# Shaping a minibinder against a cupin protein

The target, a cupin domain-containing protein from Pelobacter seleniigenes: MNTNRLRDNQIVQVSPVKTRRIVHTDNLMMAIWDFSDGPWETPEPYHSHPQDQIVYLADGEVEFFIEEESCLLSAGDTVAVPGGLPHTVRLLTEKVRLVDTWTPLRQEFLES

The starting design, an 80-residue minibinder: GELLLTPEEEAAMDAIGRQMPEALESIYASFGGVPNPTGSRSRDFSPEEREEIRADFRKAFDEINAEHPEIVELLAKIQT

The binder's first two helices lie against target loops carrying Pro45, Tyr46, Pro86 and the acidic pair Glu67 and Glu68. Its N-terminus pairs with a target strand at Gln13, while its C-terminus reaches target Trp33.

All structures and binding effects described here are computed, not measured. Each design is compared with the parent sequence, the best one so far.

## 1. F57L, A76L and Q79T

Binder Phe57 rests against target Tyr46, Glu67, Glu68 and Pro86. The backbones of binder Ala76 and Gln79 hydrogen-bond to target Arg106, and Gln79 also engages target Pro45 and His47. What happens when all three change?

The substitutions are predicted to impair binding greatly, leaving no reliable pose. Lost aromatic packing may contribute, though the effects cannot be separated.

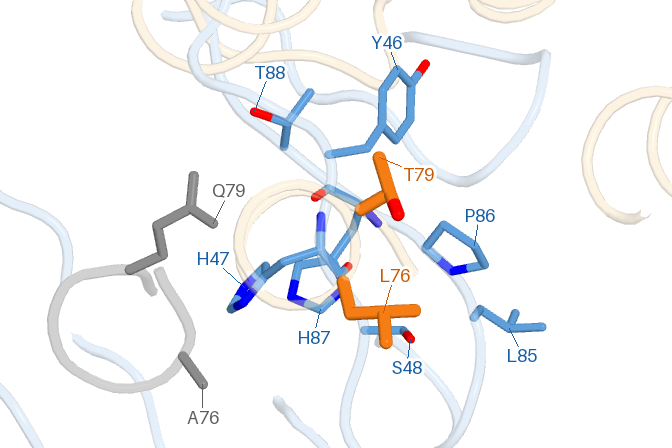
Q79T and A76L are overlaid on the parent pose near target Tyr46, His47 and Pro86, with old side chains gray, new ones orange and target residues blue. Throughout, dashed lines are the polar contacts of just the one model drawn; some don't hold up in repeat predictions, and the text doesn't count them.

## 2. R54L and A76M

Binder Arg54, in helix 2, forms a salt bridge with target Glu68, while binder Ala76, in helix 3, makes a backbone contact. How do leucine and methionine fare?

This pair is predicted to impair binding severely. The binder's placement is uncertain, perhaps because leucine offers no charge to the acidic loop.

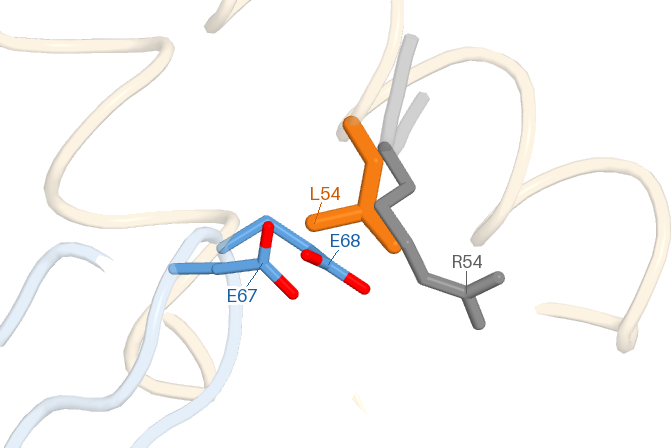
R54L is overlaid on the parent pose beside target Glu67 and Glu68.

## 3. E2Y, F57L and K77L

Binder Glu2 lies against target Gln13, and the backbone of binder Lys77 hydrogen-bonds to target Arg20. What follows when they change along with binder Phe57?

The design is predicted to impair binding sharply, and its contacts are unresolved. Sharing F57L with design 1 casts suspicion on the missing ring, without isolating it.

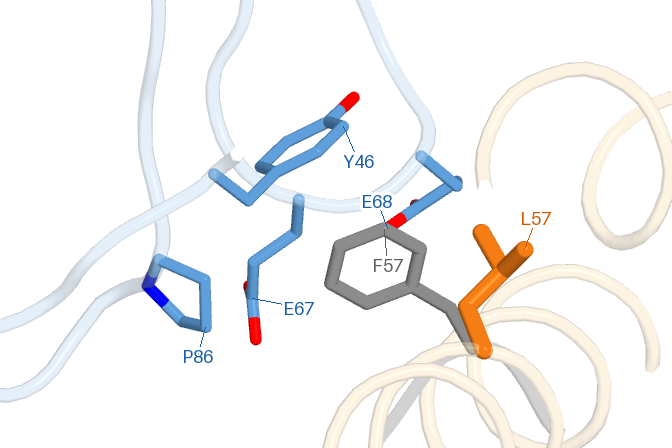
F57L is superimposed on the parent pose among target Tyr46, Glu67, Glu68 and Pro86.

## 4. F57M, R58K and F61Y

These helix 2 residues all touch target Pro86. Binder Arg58 also pairs with target Glu67, and binder Phe61 meets target Tyr46 and His47. What do chemically related replacements do?

They are predicted to impair binding greatly. No dependable pose emerges, suggesting that this face needs particular shapes as well as charge and hydrophobicity.

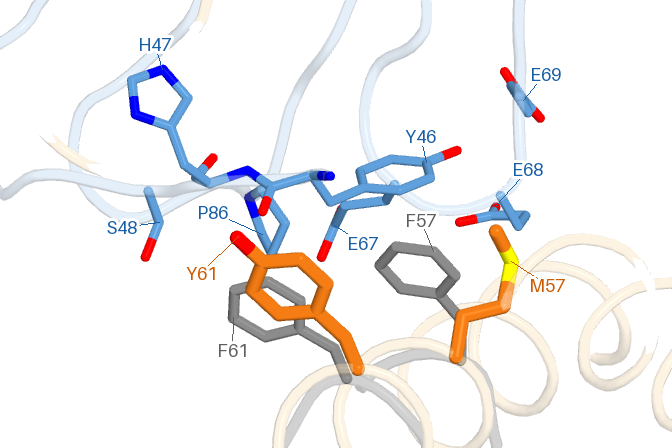
F57M and F61Y are placed on the parent pose near target Tyr46, His47 and Pro86.

## 5. R54Y, R58N and I78N

Binder Arg54 and Arg58 form salt bridges to the target's acidic loop, and binder Ile78 leans on target Val14. How does the interface respond to neutral, polar groups here?

The combination is predicted to impair binding heavily, with no settled placement. Removing both charges and a hydrophobic contact is a plausible cause.

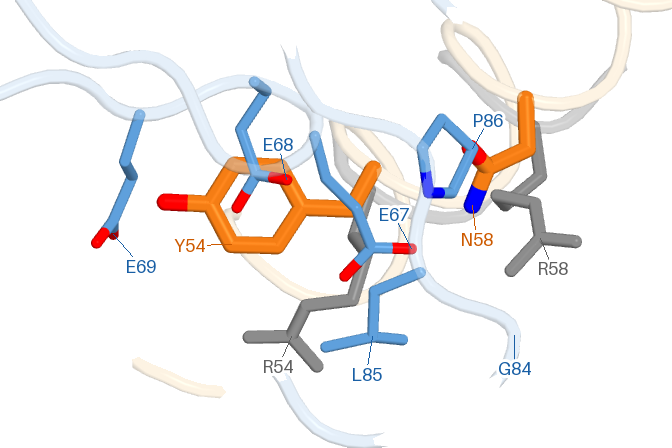
R54Y and R58N are overlaid on the parent pose by target Glu67, Glu68 and Pro86.

## 6. E2I and I16D

Binder Glu2 touches target Gln13, and binder Ile16, in helix 1, touches target Pro45. What if the acidic and hydrophobic characters trade places?

The exchange is predicted to impair binding. New contacts cannot be assigned, but aspartate may be costly to shield from water against a proline ring.

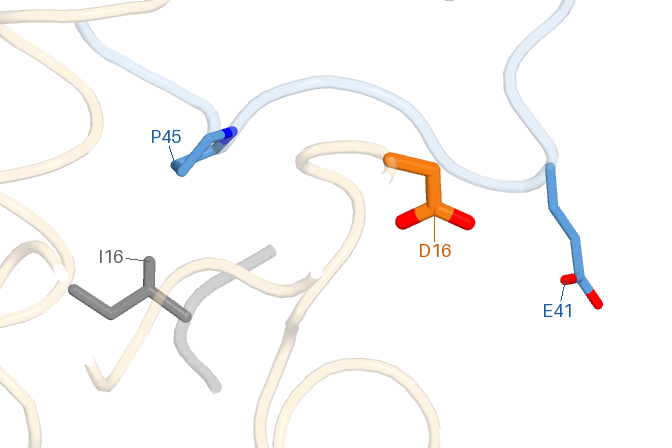
I16D is superimposed on the parent pose near target Glu41 and Pro45.

## 7. I53H, F61H and L75A

Binder Ile53 contacts target Glu68, binder Phe61 sits against target Tyr46, His47 and Pro86, and binder Leu75 meets target Pro45. What comes of two histidines and an alanine?

Together they are predicted to impair binding strongly. The pose is uncertain, possibly because each substitution reduces hydrophobic surface at the interface.

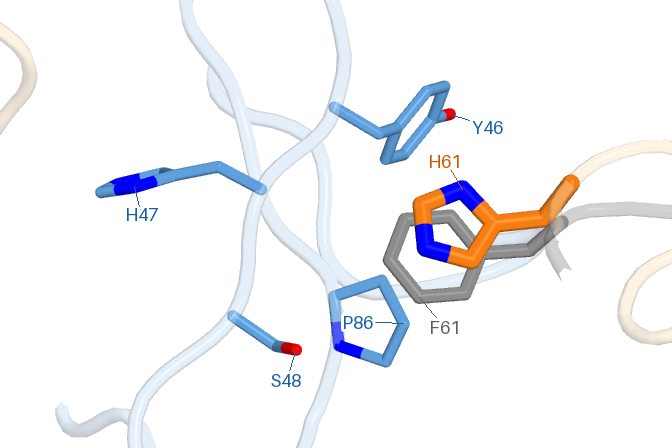
F61H appears with target Tyr46, His47, Ser48 and Pro86.

## 8. F57W and Q79Y

Binder Phe57 lies by target Tyr46 and Pro86, while binder Gln79 hydrogen-bonds to the backbone of target Pro45. What do larger side chains do here?

They are predicted to impair binding greatly, and no clear arrangement results. Tryptophan may crowd its neighbours, and tyrosine lacks glutamine's amide.

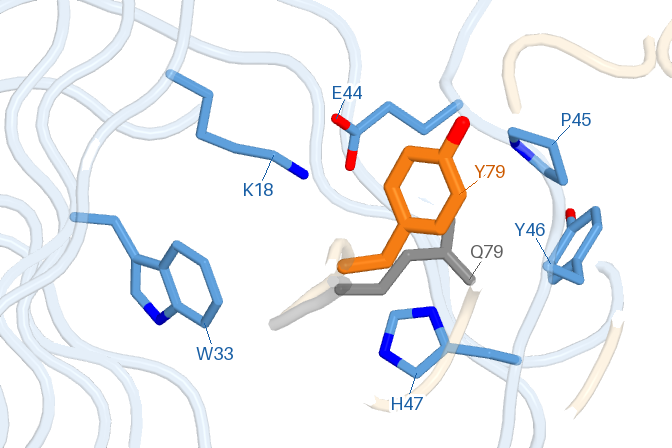
Q79Y appears near target Glu44, Pro45, Tyr46 and His47.

## 9. T38F and F57Y

Binder Thr38 occupies a loop without lasting target contact, whereas binder Phe57 touches target Tyr46, Pro86 and the acidic pair. What does adding a ring to one and a hydroxyl to the other do?

This design is predicted to impair binding severely and cannot be placed reliably. The hydroxyl may fit poorly, although an altered loop could also be responsible.

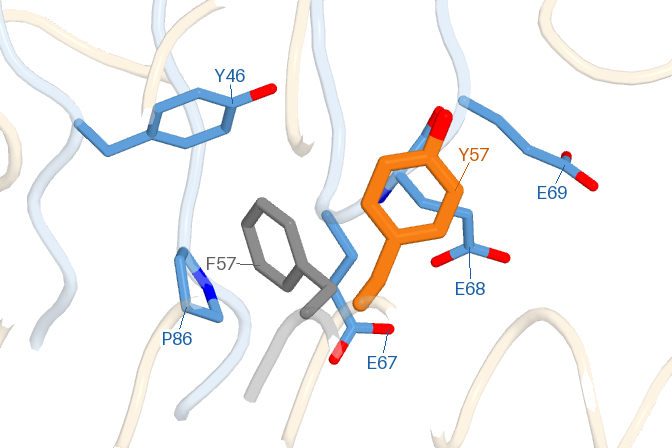
F57Y is overlaid on the parent pose among target Tyr46, Glu67, Glu68 and Pro86.

## 10. G17N, P37L and R54A

Binder Gly17 grazes target Pro43 and Pro45, binder Pro37 has no consistent partner, and binder Arg54 pairs with target Glu68. How does replacing them turn out?

The set is predicted to impair binding sharply, leaving the pose unresolved. As in designs 2 and 5, the missing salt bridge is a likely contributor.

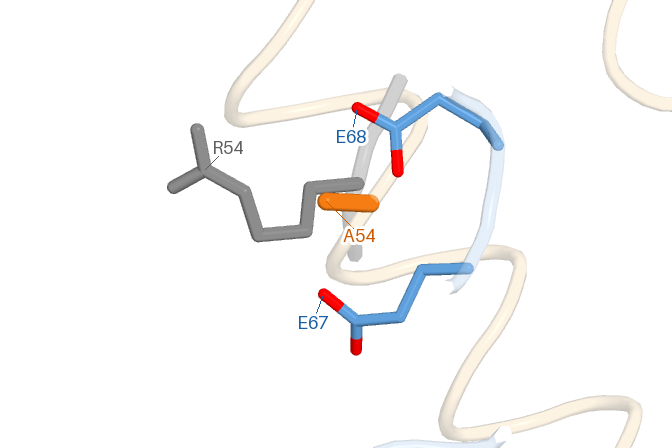
R54A is shown beside target Glu67 and Glu68.

## 11. I53H and Q79Y

Binder Ile53 rests on target Glu68, and binder Gln79 on target His47. What happens with an aromatic ring at each position?

The pair is predicted to impair binding greatly. Without a trustworthy pose, contacts cannot explain the result or say which substitution matters more.

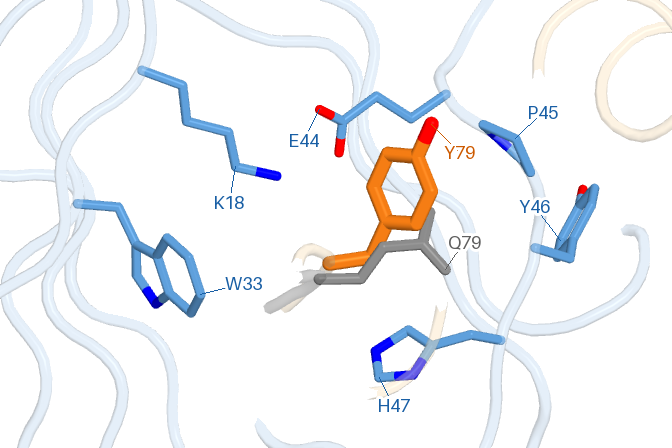
Q79Y is shown with target Lys18, Trp33, Pro45 and His47.

## 12. P37N and Q79Y

Binder Pro37 makes no regular target contact, while binder Gln79 engages target Pro45, His47 and Arg106. How does Q79Y fare with this loop substitution?

The design is predicted to impair binding, though less than the earlier Q79Y combinations. Binder Asn37 brushes target Glu63. Binder Tyr79 lies against target Glu44, Pro45 and His47, and the backbone of binder Thr80 gains hydrogen bonds to target His47 and His87. The hydrogen bond to target Pro45 disappears, which may outweigh these gains, as might a looser binder loop.

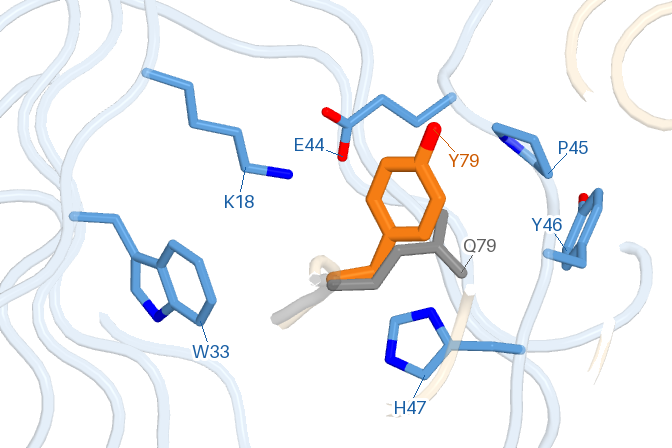
Q79Y is drawn against target Glu44, Pro45 and His47.

## 13. R54L and F61L

Binder Arg54 faces the target's acidic pair, and binder Phe61 contacts target Tyr46, His47 and Pro86. What does leucine do at both positions?

The substitutions are predicted to impair binding heavily, with no well-defined pose. Leucine suits a helix, but probably replaces neither the charge nor the broad ring.

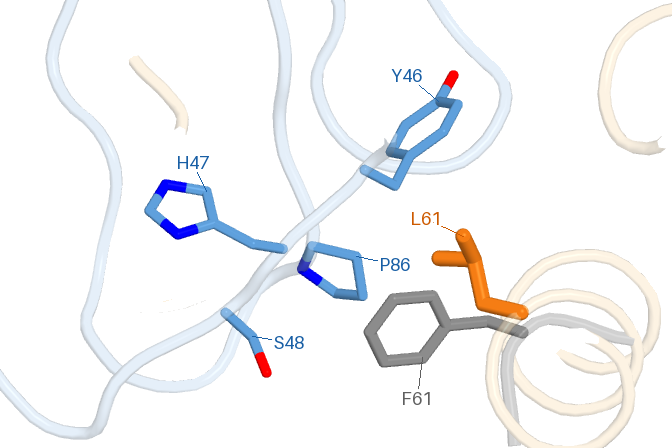
F61L is placed on the parent pose near target Tyr46, His47 and Pro86.

## 14. I78V and T80I

The parent sequence is still the starting design. Binder Ile78 touches target Val14, while binder Thr80 touches target Trp33 and hydrogen-bonds through its backbone to target Gln53. What follows from shortening one and making the other nonpolar?

This pair is predicted to improve binding greatly, and the design becomes the parent sequence. Binder Val78 keeps the Val14 contact and a backbone hydrogen bond to target Lys18. Binder Ile80 nestles among target Trp33, Phe35, Val89 and Leu98, its backbone bonding to target His47 and His87.

Filling this hydrophobic pocket is a plausible explanation, although neither substitution is tested alone. Elsewhere, binder Leu3 gains packing against target Gln13, Ser15 and Pro16, while binder Ile16 loses it against target Pro45.

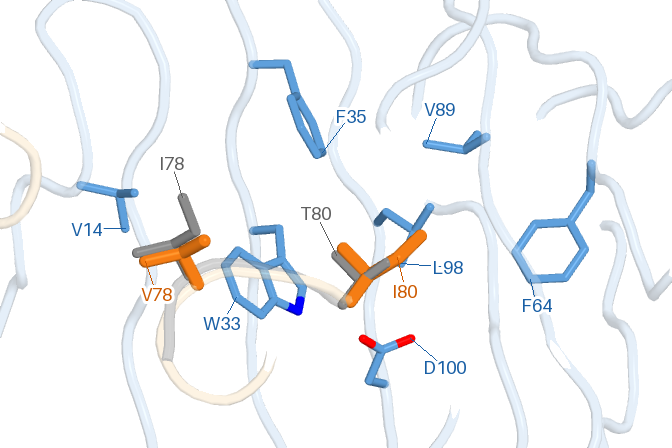
T80I and I78V appear with target Val14, Trp33, Phe35, Val89 and Leu98.

## 15. P21T, N36E and T38A

Binder Pro21, in helix 1, touches target Pro43. In the binder's loop, Asn36 has no stable partner and Thr38 now rests on target Leu72. What happens when these three change?

They are predicted to improve binding and are carried forward with I78V and T80I. Binder Thr21 meets target Thr42, binder Glu36 skims target Ser70, and binder Ala38 forms a backbone-to-backbone hydrogen bond with that serine. Binder Leu4 gains a similar bond to target Val14, although some packing by binder Phe57 and Leu75 is lost.

Alanine may let the loop approach more closely, and removing proline may relax the helix, but the credit belongs to the set.

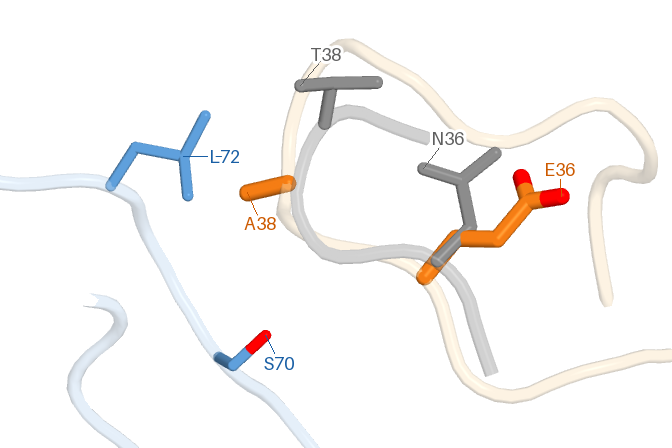
T38A and N36E are shown near target Ser70 and Leu72.

## 16. L3P, M13Y and A38T

Binder Leu3 lies along target Gln13, Ser15 and Pro16, binder Met13 contacts target Glu44 and Pro45, and binder Ala38 bonds to target Ser70. How do proline, tyrosine and a restored threonine fare?

The design is predicted to impair binding strongly, so the parent sequence stays. Binder Tyr13 adds hydrogen bonds to target Lys18 and Glu44, but binder Pro3 touches only target Gln13, and binder Thr38 lacks the bond to target Ser70. Binder Tyr28, Pro37 and Phe57 also lose packing. These scattered losses probably outweigh the new bonds.

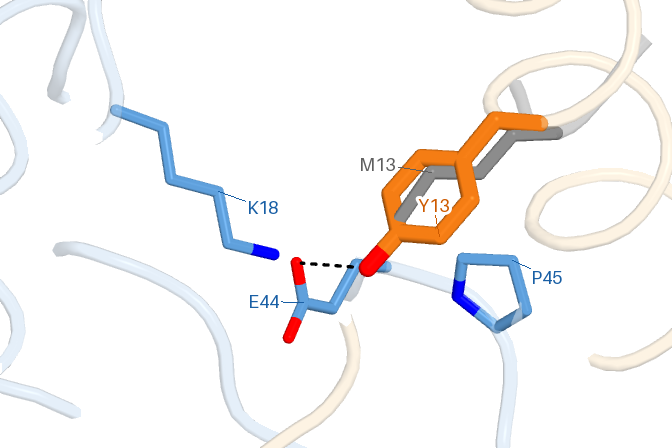
M13Y appears beside target Lys18, Glu44 and Pro45.

## 17. E36D and I80Y

Binder Glu36 lightly touches target Ser70, and binder Ile80 occupies the pocket by target Trp33. What do a shorter acid and a larger terminal residue do?

They are predicted to impair binding and are not kept. Binder Tyr80 retains the pocket contacts and adds a hydrogen bond to target Glu44. However, binder Asp36 has no lasting contact, and binder Ala38 loses its bond to target Ser70. The cost could lie in the shifted loop or in burying a bulkier, more polar side chain.

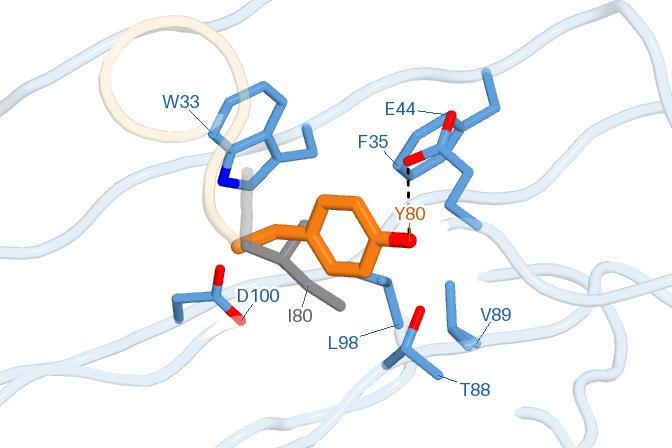
I80Y is drawn among target Trp33, Phe35, Glu44, Val89 and Leu98.

## What the target asks of a binder

Design 15 is the best overall. It carries P21T, N36E, T38A, I78V and T80I, which together are predicted to improve binding greatly over the start.

Its sequence: GELLLTPEEEAAMDAIGRQMTEALESIYASFGGVPEPAGSRSRDFSPEEREEIRADFRKAFDEINAEHPEIVELLAKVQI

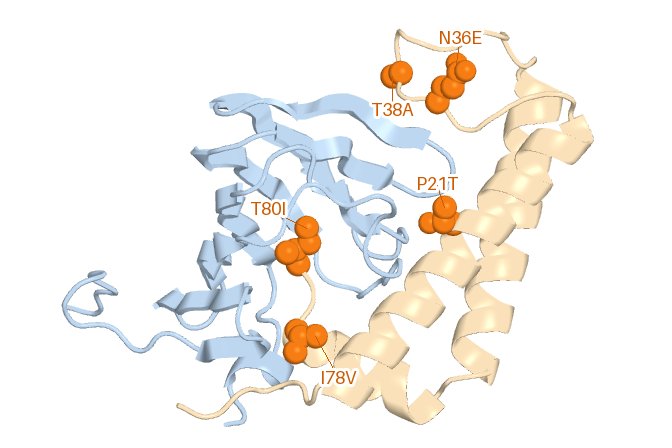
The final complex shows the target in pale blue and the binder in pale orange, with side chains that differ from the start as orange spheres.

The predictions favor keeping helix 2 intact, with binder Phe57 and Phe61 against target Tyr46 and Pro86, and binder Arg54 and Arg58 facing target Glu67 and Glu68. At the binder's C-terminus, they favor an aliphatic residue at 78 against target Val14, glutamine at 79 for the backbone of target Pro45, and isoleucine at 80 in the hydrophobic pocket. They also lean toward binder Leu3 along the target strand, Thr21 in helix 1, and a small residue at 38 whose backbone reaches target Ser70.

They disfavor removing those arginines, reshaping those phenylalanines, or making hydrophobic contacts polar, and extra hydrogen bonds do not by themselves signal better predicted binding. Because every design combines substitutions, each preference for a single position remains an inference.